User: The target is the putative pre-16S rRNA nuclease from Eubacteriales.

Target sequence: MIILGIDLGKARTGVAVCDRAEMLASPLCVIHERSKERLLERIAQLSEERRAEQIALGLPKNMDGSEGESAQNAREFGALLQEKTGLPVAFVDERGTTVTAHGYLNQTDVRGKKRKAVVDSVAAVIILQNYLDYRRNCL

Starting minibinder: QDEEEDRIDLEIIRVGTIFLVLLEEQGQRAADRWLAYLIAQHRLAPRARRVFERLLRINRRSAAGAERFALREMRRAVRRLRRRARARQ

Structure prediction before any mutation:
């Protein structure tokens, strides 16, 4: 199954895609868009171009497991995305993923634009890879 | 030339970061599976391939060793990027 992974952001949204064998999540692109409607359209276009059959959307819970504004925004976006694309949307708990990635980048002194480029591409890949591993082990 | 070398070093940093996050969050086996498939399926510059193949071998023996090696190679990649950027100024 071809699945897109989405790391929803206010100004930059990371997109990953997997192979049909569901072995490897890879970066696809970063969408620079603040408009929710245009973002939905762009993701729908990508899903059609890549013949995606499902979407895995990051769910940024608070570290205590509760859901704040960011998680609520993701759930609302997921509902709109399912309506727009007709594809099932799965939510993937991403607590700590960005924090973990920043920790390693700090240890290696990656800064500035290079850091943003790496972080934007990493989060979506990890969200999707977590979902692929879940599907392999639990579905 | 410099643009290609920058791309290689950014790839080392990106792949290293993903590997380390997977290793920490999902464990040694998940990180191994991901990296082995990447090496098998992607066209890699020879320098990057050598780094990733060695990382894979180390991870099969020691998760802690793999973490140290990945961080070291990422630091080296950062230093190369910075050296080339300074040379262009």
């Amino acid at each position: 199954m071809i699945i897109l992974g989405i790391d929803l952001g206010k100004a930059r949204t990371g997109v990953a895609v997997c192979d049909r064998a569901e072995m490897l999540a890879s970066p696809l692109c970063v969408i620079h868009e603040r408009s929710k409607e245009r973002l939905l359209e762009r993701i729908a276009q990508l899903s059609e171009e890549r013949r995606a059959e499902q979407i895995a959307l990051g769910l940024p819970k608070n570290m205590d497991g509760s859901e704040g504004e960011s998680a609520q925004n993701a759930r609302e976006f997921g509902a709109l995305l399912q309506e727009k694309t007709g594809l099932p949307v799965a939510f993937v708990d991403e607590r700590g993923t960005t924090v973990t990635a920043h920790g390693y980048l700090n240890q290696t002194d990656v800064r500035g634009k290079k850091r943003k480029a790496v972080v934007d591409s990493v989060a979506a890949v990890i969200i999707l890879q977590n979902y692929l591993d879940y599907r392999r082990n639990c579905l | 030339q410099d643009e290609e070398e920058d791309r290689i070093d950014l790839e080392i940093i990106r792949v290293g970061t993903i590997f380390l996050v997977l290793l920490e969050e999902q464990g040694q086996r998940a990180a191994d599976r991901w990296l082995a498939y990447l090496i098998a399926q992607h066209r890699l510059a020879p320098r990057a391939r050598r780094v990733f193949e060695r990382l894979l071998r180390i991870n099969r023996r020691s998760a802690a060793g793999a973490e140290r090696f990945a961080l070291r190679e990422m630091r080296r990649a950062v230093r190369r990027l910075r050296r080339r950027a300074r040379a262009r100024q």

Reply: Every structure and binding outcome here is predicted, and none comes from a measurement.

User: The binder's Leu22, in helix 1, rests against the target's Ile126. So if I mutate leucine 22 to threonine, does predicted binding go down?

Reply: Yes, it drops. Thr22 makes no stable contact with the target. The binder's Val21 picks up target Tyr104, but its Arg14 loses a hydrogen bond to target Ser121. Threonine is probably too short to cover Ile126. The starting design remains the template, the base for the next variant.

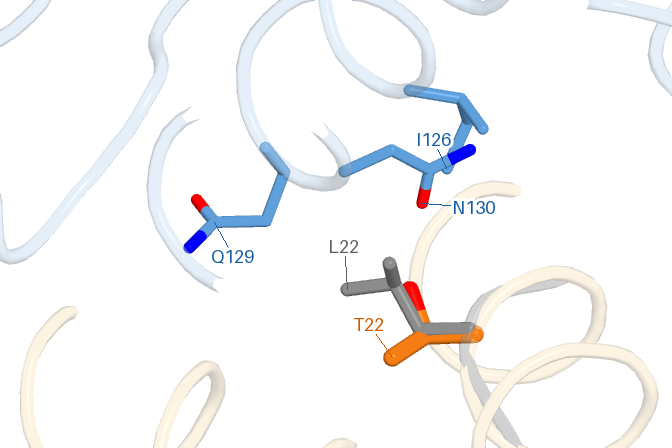
Leucine 22 to threonine, with the old side chain in gray, the new one in orange, and target Ile126, Gln129 and Asn130 in blue. Dashes in these pictures mark polar contacts in a single prediction; the text counts only contacts that most of the models share.

User: In helix 4, binder Met74 touches target Thr108. Say whether methionine 74 to arginine hurts or helps predicted binding.

Reply: It hurts badly. The binder can no longer be placed on the target with confidence, so there are no new contacts to read. A charged group may be poorly tolerated where methionine offers a nonpolar surface.

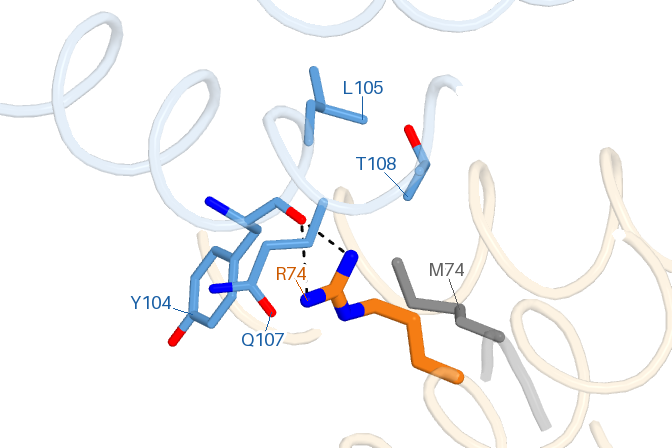
Methionine 74 to arginine, with target Tyr104, Leu105, Gln107 and Thr108.

User: Binder Ile18, in helix 1, sits against target Val122 and Val125. Would you expect isoleucine 18 to tryptophan to destabilise the complex?

Reply: Yes, the complex is predicted to be much less stable. No reliable bound arrangement emerges. A plausible reason is that the indole ring is too large for the space against these valines.

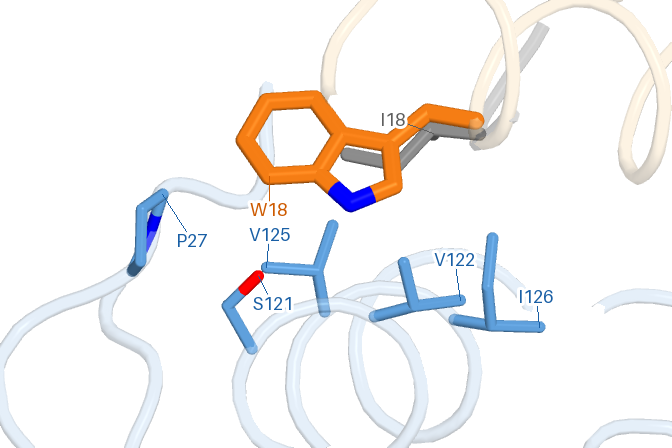
Isoleucine 18 to tryptophan, near target Val122, Val125 and Ile126.

User: Binder Leu20, on the same helix, leans on target Tyr104. Would leucine 20 to tryptophan disrupt binding?

Reply: Yes, predicted binding is weaker. Trp20 still meets Tyr104, but hydrogen bonds from binder Glu24 to that tyrosine and from binder Glu25 to target Thr100 disappear. The binder's Ile13 also leaves target Val110. The larger ring may shift the helix.

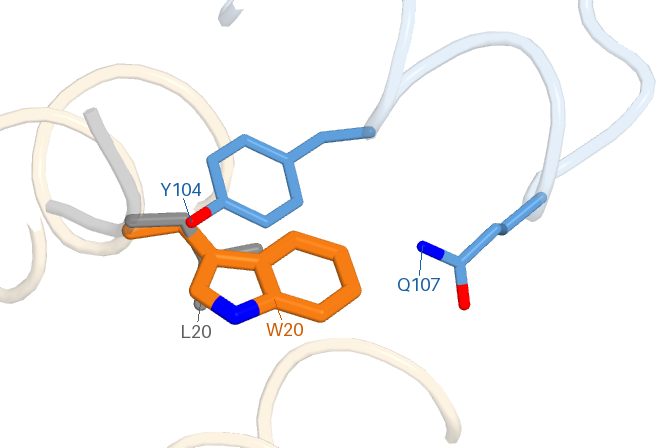
Leucine 20 to tryptophan, beside target Tyr104 and Gln107.

User: Binder Arg75, in helix 4, hydrogen-bonds to the backbone of target Gln107 and lies against target Thr108. Tell me plainly whether arginine 75 to alanine helps or harms.

Reply: Neither, really: predicted binding is about the same. Ala75 only grazes Thr108, while binder Arg82 settles against target Asp109. The lost hydrogen bond seems dispensable or compensated for. The template keeps arginine.

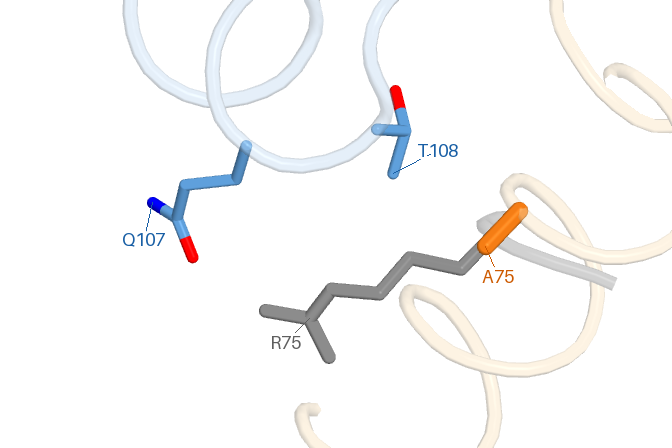
Arginine 75 to alanine, with target Gln107 and Thr108.

User: Binder Tyr37, in helix 2, covers target Met23 and Leu24. If I mutate tyrosine 37 to leucine, does binding go down?

Reply: No, it is predicted to go up, and this variant becomes the template. Leu37 keeps the same partners, and binder Gln41 now reaches Leu24 too. The binder's Arg14 trades its hydrogen bond to target Ser121 for simple packing. A compact aliphatic side chain may fit this nonpolar patch better than a phenol ring.

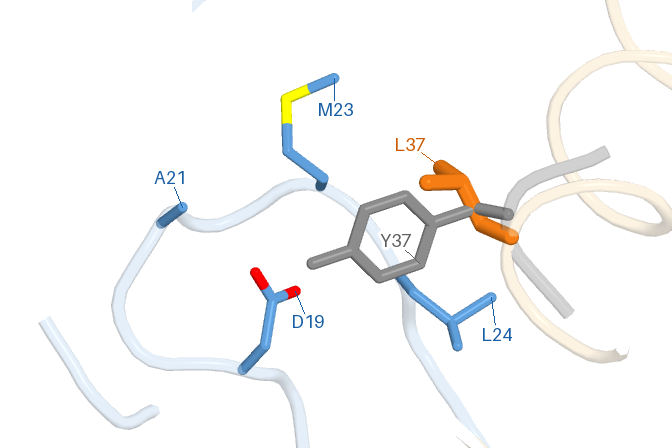
Tyrosine 37 to leucine, near target Asp19, Ala21, Met23 and Leu24.

User: Binder Leu22 contacts target Ile126, and binder Leu71, in helix 4, contacts target Gln107. Say whether leucine 22 to alanine together with leucine 71 to glutamine hurts or helps.

Reply: The pair hurts predicted binding, so neither is kept. Ala22 hardly reaches Ile126, while Gln71 hydrogen-bonds to Gln107. The binder's Arg14, Arg75 and Leu81 lose interactions with target Ser121, Gln107 and Lys114, respectively. A cost from shortening residue 22 would agree with the threonine variant, but the mutations cannot be separated here.

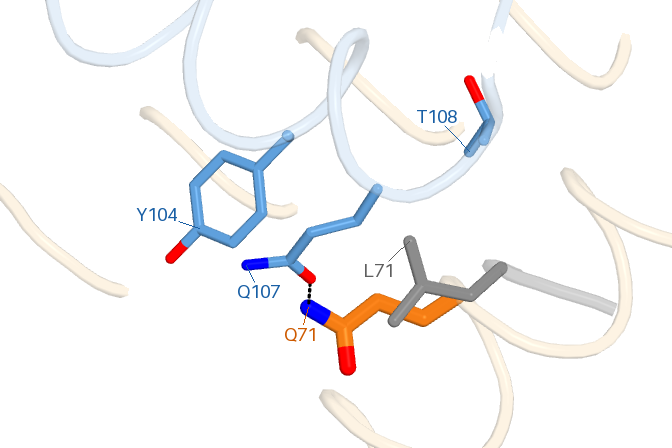
Leucine 71 to glutamine, with target Tyr104, Gln107 and Thr108.

User: In helix 1, binder Arg14 lies against target Pro27 and Ser121, and binder Glu25 hydrogen-bonds to target Thr100. Would you expect arginine 14 to leucine plus glutamate 25 to glutamine to destabilise the complex?

Reply: No, the complex is predicted to be far more stable, and both mutations enter the template. Leu14 keeps arginine's partners and adds target Val118. Gln25 gives up the hydrogen bond and only brushes target Gly96, Thr97, Thr100 and Ile126. Leucine may suit its largely nonpolar surroundings, and removing either charge may make burial less costly. Neither mutation can take the credit alone.

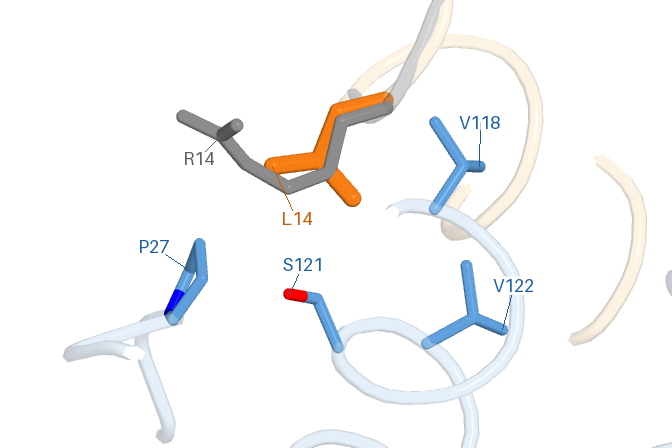
Arginine 14 to leucine, among target Pro27, Val118, Ser121 and Val122.

User: Binder Leu14 now touches target Pro27, Val118 and Ser121. Would leucine 14 to tyrosine disrupt binding?

Reply: Yes, predicted binding is severely disrupted. Tyr14 retains only Val118. The binder's Trp34 loses its hydrogen bond to the backbone of target Ala25 and its contact with target Val125, and binder His42 loses its hydrogen bond to target Ser26. New contacts from binder Gln25 and Arg33 do not compensate. The ring probably does not fit and displaces its neighbours.

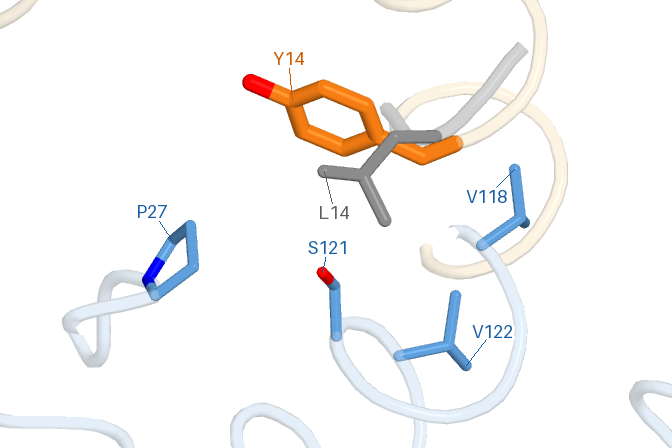
Leucine 14 to tyrosine, among target Pro27, Val118, Ser121 and Val122.

User: Binder Arg33, in helix 2, forms a salt bridge with target Asp133 but also sits near target Arg136. Tell me plainly whether arginine 33 to tyrosine helps or harms.

Reply: Neither, according to the prediction. Tyr33 makes only glancing contact with target Met23, Gln129 and Arg136. Losing an attraction and a repulsion together may roughly cancel out. Arg33 stays in the template.

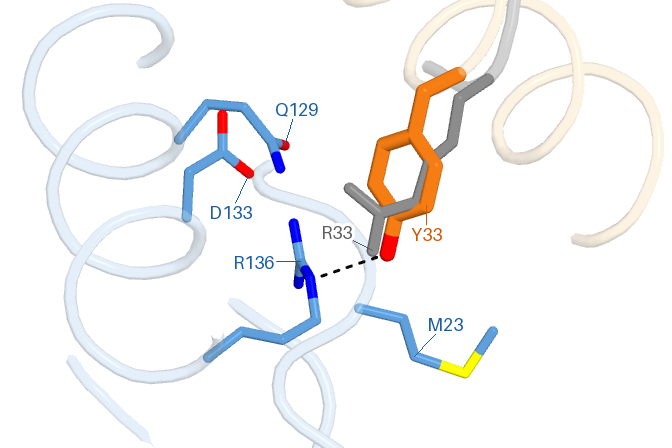
Arginine 33 to tyrosine, with target Met23, Gln129, Asp133 and Arg136.

User: Binder Leu37 rests on target Met23 and Leu24. So if I mutate leucine 37 to lysine, does binding go down?

Reply: Yes, predicted binding drops sharply. Lys37 keeps both partners but brings a positive charge close to target Arg136. That repulsion, along with the cost of placing a charge on a nonpolar patch, is the likely cause.

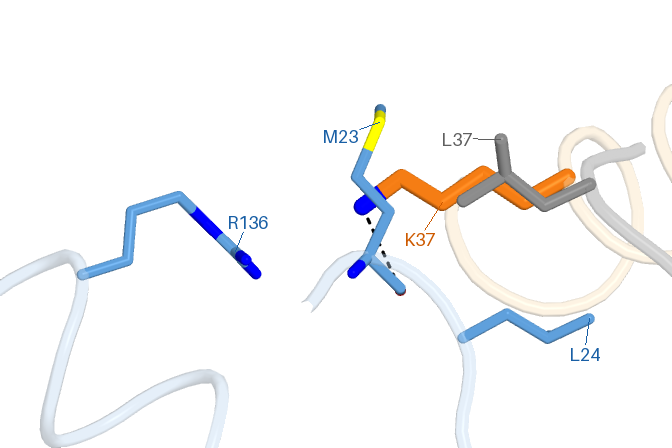
Leucine 37 to lysine, with target Met23, Leu24 and Arg136.

User: Next along helix 2, binder Leu38 only skims target Leu24. Say whether leucine 38 to tyrosine hurts or helps.

Reply: It helps predicted binding, and Tyr38 joins the template. The ring makes fuller contact with Leu24, and elsewhere binder Glu67 comes to rest against target Tyr104. The larger side chain probably fills a gap that leucine leaves open.

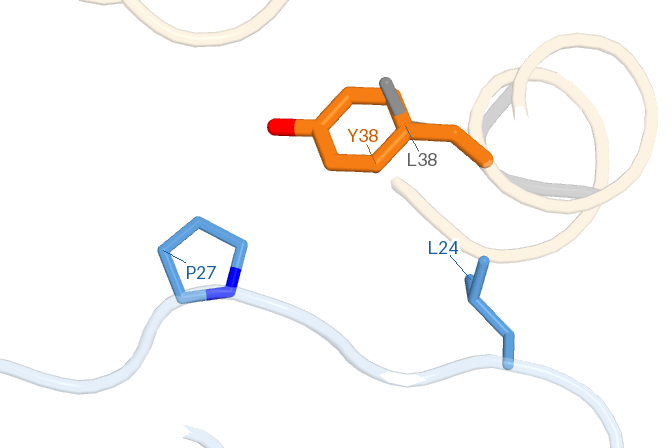
Leucine 38 to tyrosine, beside target Leu24 and Pro27.

User: With binder Glu67, in helix 4, now against target Tyr104, would you expect glutamate 67 to valine to destabilise the complex?

Reply: No, predicted stability stays about the same. Val67 scarcely reaches Tyr104, which suggests that this contact contributes little. The template keeps glutamate.

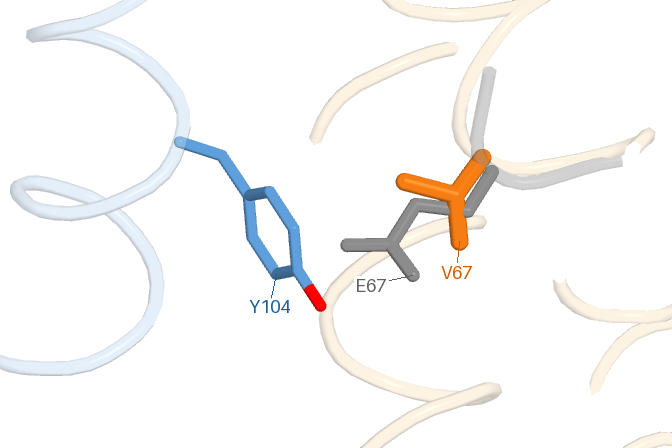
Glutamate 67 to valine, beside target Tyr104.

User: Binder Leu20 contacts target Tyr104, while binder Leu81, in helix 4, just grazes target Lys114. Would leucine 20 to proline with leucine 81 to histidine disrupt binding?

Reply: Yes, modelled binding weakens, and neither is kept. Pro20 still touches Tyr104, and His81 lies against Lys114 and hydrogen-bonds to it. The binder's Val21 and Glu67 gain interactions with Tyr104, but its Glu24 loses packing against that residue and target Thr100. Proline lacks a backbone amide hydrogen and may distort helix 1, although this variant does not isolate its effect.

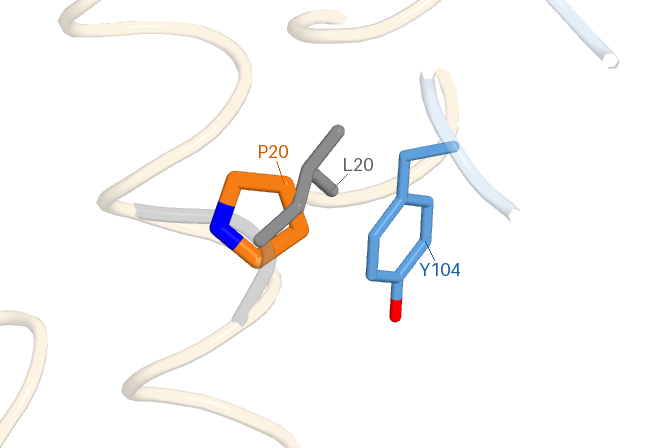
Leucine 20 to proline, beside target Tyr104.

User: Binder Thr17, in helix 1, nestles among target Ala101, Leu105, Val118 and Val122. Tell me plainly whether threonine 17 to tyrosine helps or harms.

Reply: It greatly harms predicted binding. Tyr17 keeps those partners, adds target Tyr104 and hydrogen-bonds to the backbone of Ala101. The binder's Glu67 and Leu71 stop packing against Tyr104, although Glu67 now hydrogen-bonds to it. The contacts alone do not explain so large a loss, but the ring may overcrowd a small pocket.

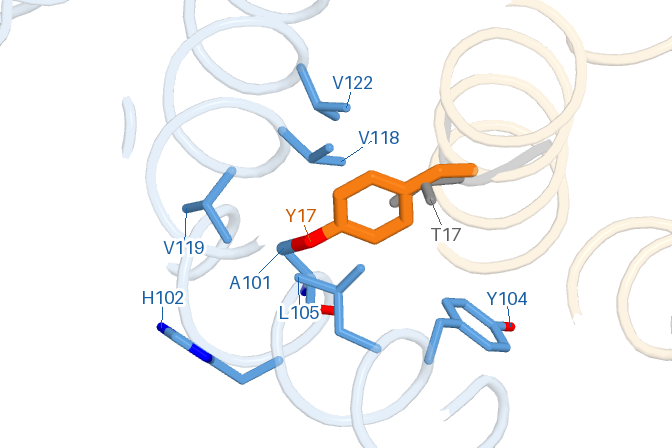
Threonine 17 to tyrosine, among target Ala101, Tyr104, Leu105, Val118 and Val122.

User: Binder Ile18 still sits against target Val122 and Val125. If I mutate isoleucine 18 to tyrosine, does binding go down?

Reply: Yes, it falls steeply in the prediction. Tyr18 touches both valines and extends to target Ile126, which the binder's Val21 and Leu22 no longer reach. The hydrogen bond from binder Gln26 to target Asn130 also goes. As with tryptophan, the side chain seems too bulky for this site.

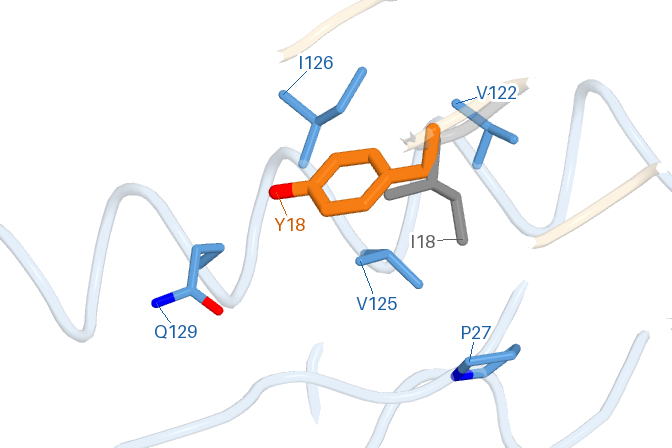
Isoleucine 18 to tyrosine, near target Val122, Val125 and Ile126.

User: Binder Ile13, in helix 1, touches target Val110 and Val118. Say whether isoleucine 13 to methionine hurts or helps.

Reply: Neither: computed binding holds steady. Met13 keeps Val110 and loses Val118, so this position appears to tolerate another nonpolar shape. The template retains isoleucine.

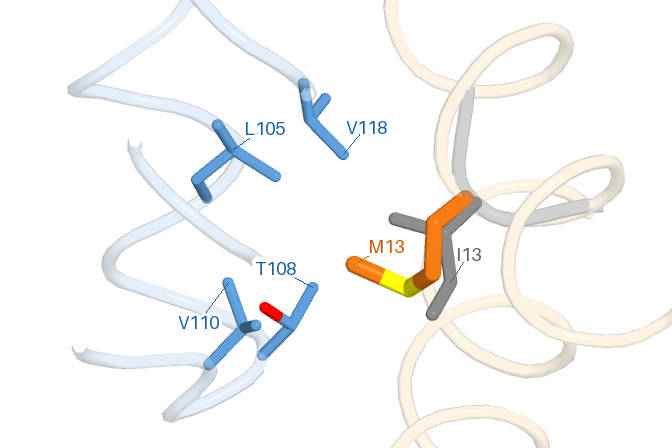
Isoleucine 13 to methionine, with target Leu105, Thr108, Val110 and Val118.

User: Binder Tyr38 lies against target Leu24. Would you expect tyrosine 38 to phenylalanine to destabilise the complex?

Reply: No, stability is expected to stay about the same. Phe38 still covers Leu24, though binder Glu67 slips away from target Tyr104. The advantage over leucine therefore probably comes from the ring, with little owed to the hydroxyl. Tyrosine stays.

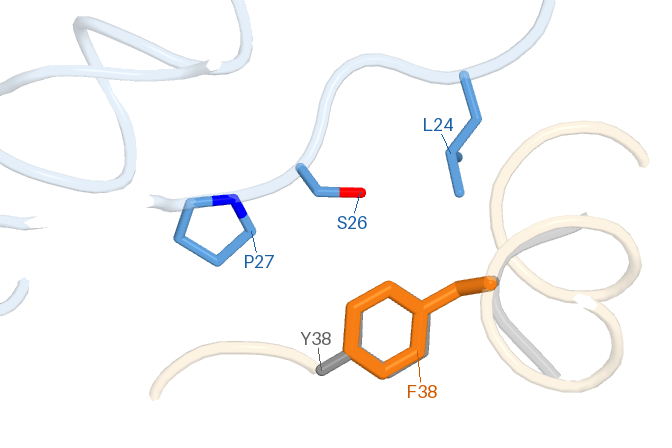
Tyrosine 38 to phenylalanine, with target Leu24, Ser26 and Pro27.

User: Which design ranks best overall?

Reply: The template carrying arginine 14 to leucine, glutamate 25 to glutamine, tyrosine 37 to leucine and leucine 38 to tyrosine. It is predicted to bind far better than the starting design, and its interface is modelled with confidence.

Its sequence: QDEEEDRIDLEIILVGTIFLVLLEQQGQRAADRWLALYIAQHRLAPRARRVFERLLRINRRSAAGAERFALREMRRAVRRLRRRARARQ

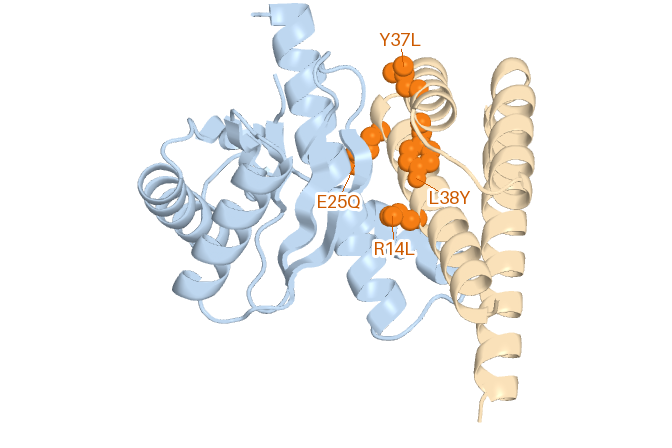
The final complex, with the target in pale blue, the binder in pale orange and the side chains that differ from the start as orange spheres.

User: What does this target want from a binder?

Reply: The predictions favor a closely fitted, mostly nonpolar face on helix 1, laid against target Ala101, Val118, Val122, Val125 and Ile126. On the binder, that means leucine at 14, a small residue such as threonine at 17, isoleucine at 18 and leucine's reach at 22, with Leu20 against target Tyr104. Leucine's advantage over arginine at 14 is seen only together with glutamine at 25.

On helix 2, they favor covering target Met23 and Leu24 with leucine at 37 and an aromatic ring at 38, alongside binder Trp34. On helix 4, they favor keeping Met74 against target Thr108. Binder positions 13, 33, 67 and 75 each tolerate the replacement tried, even where a salt bridge or hydrogen bond is lost.

They argue against large rings at binder positions 14, 17, 18 and 20, positive charge at 37 or 74, shorter side chains at 22 and, less certainly, proline within helix 1. An added contact is no guarantee of better predicted binding, especially when neighbouring residues lose theirs.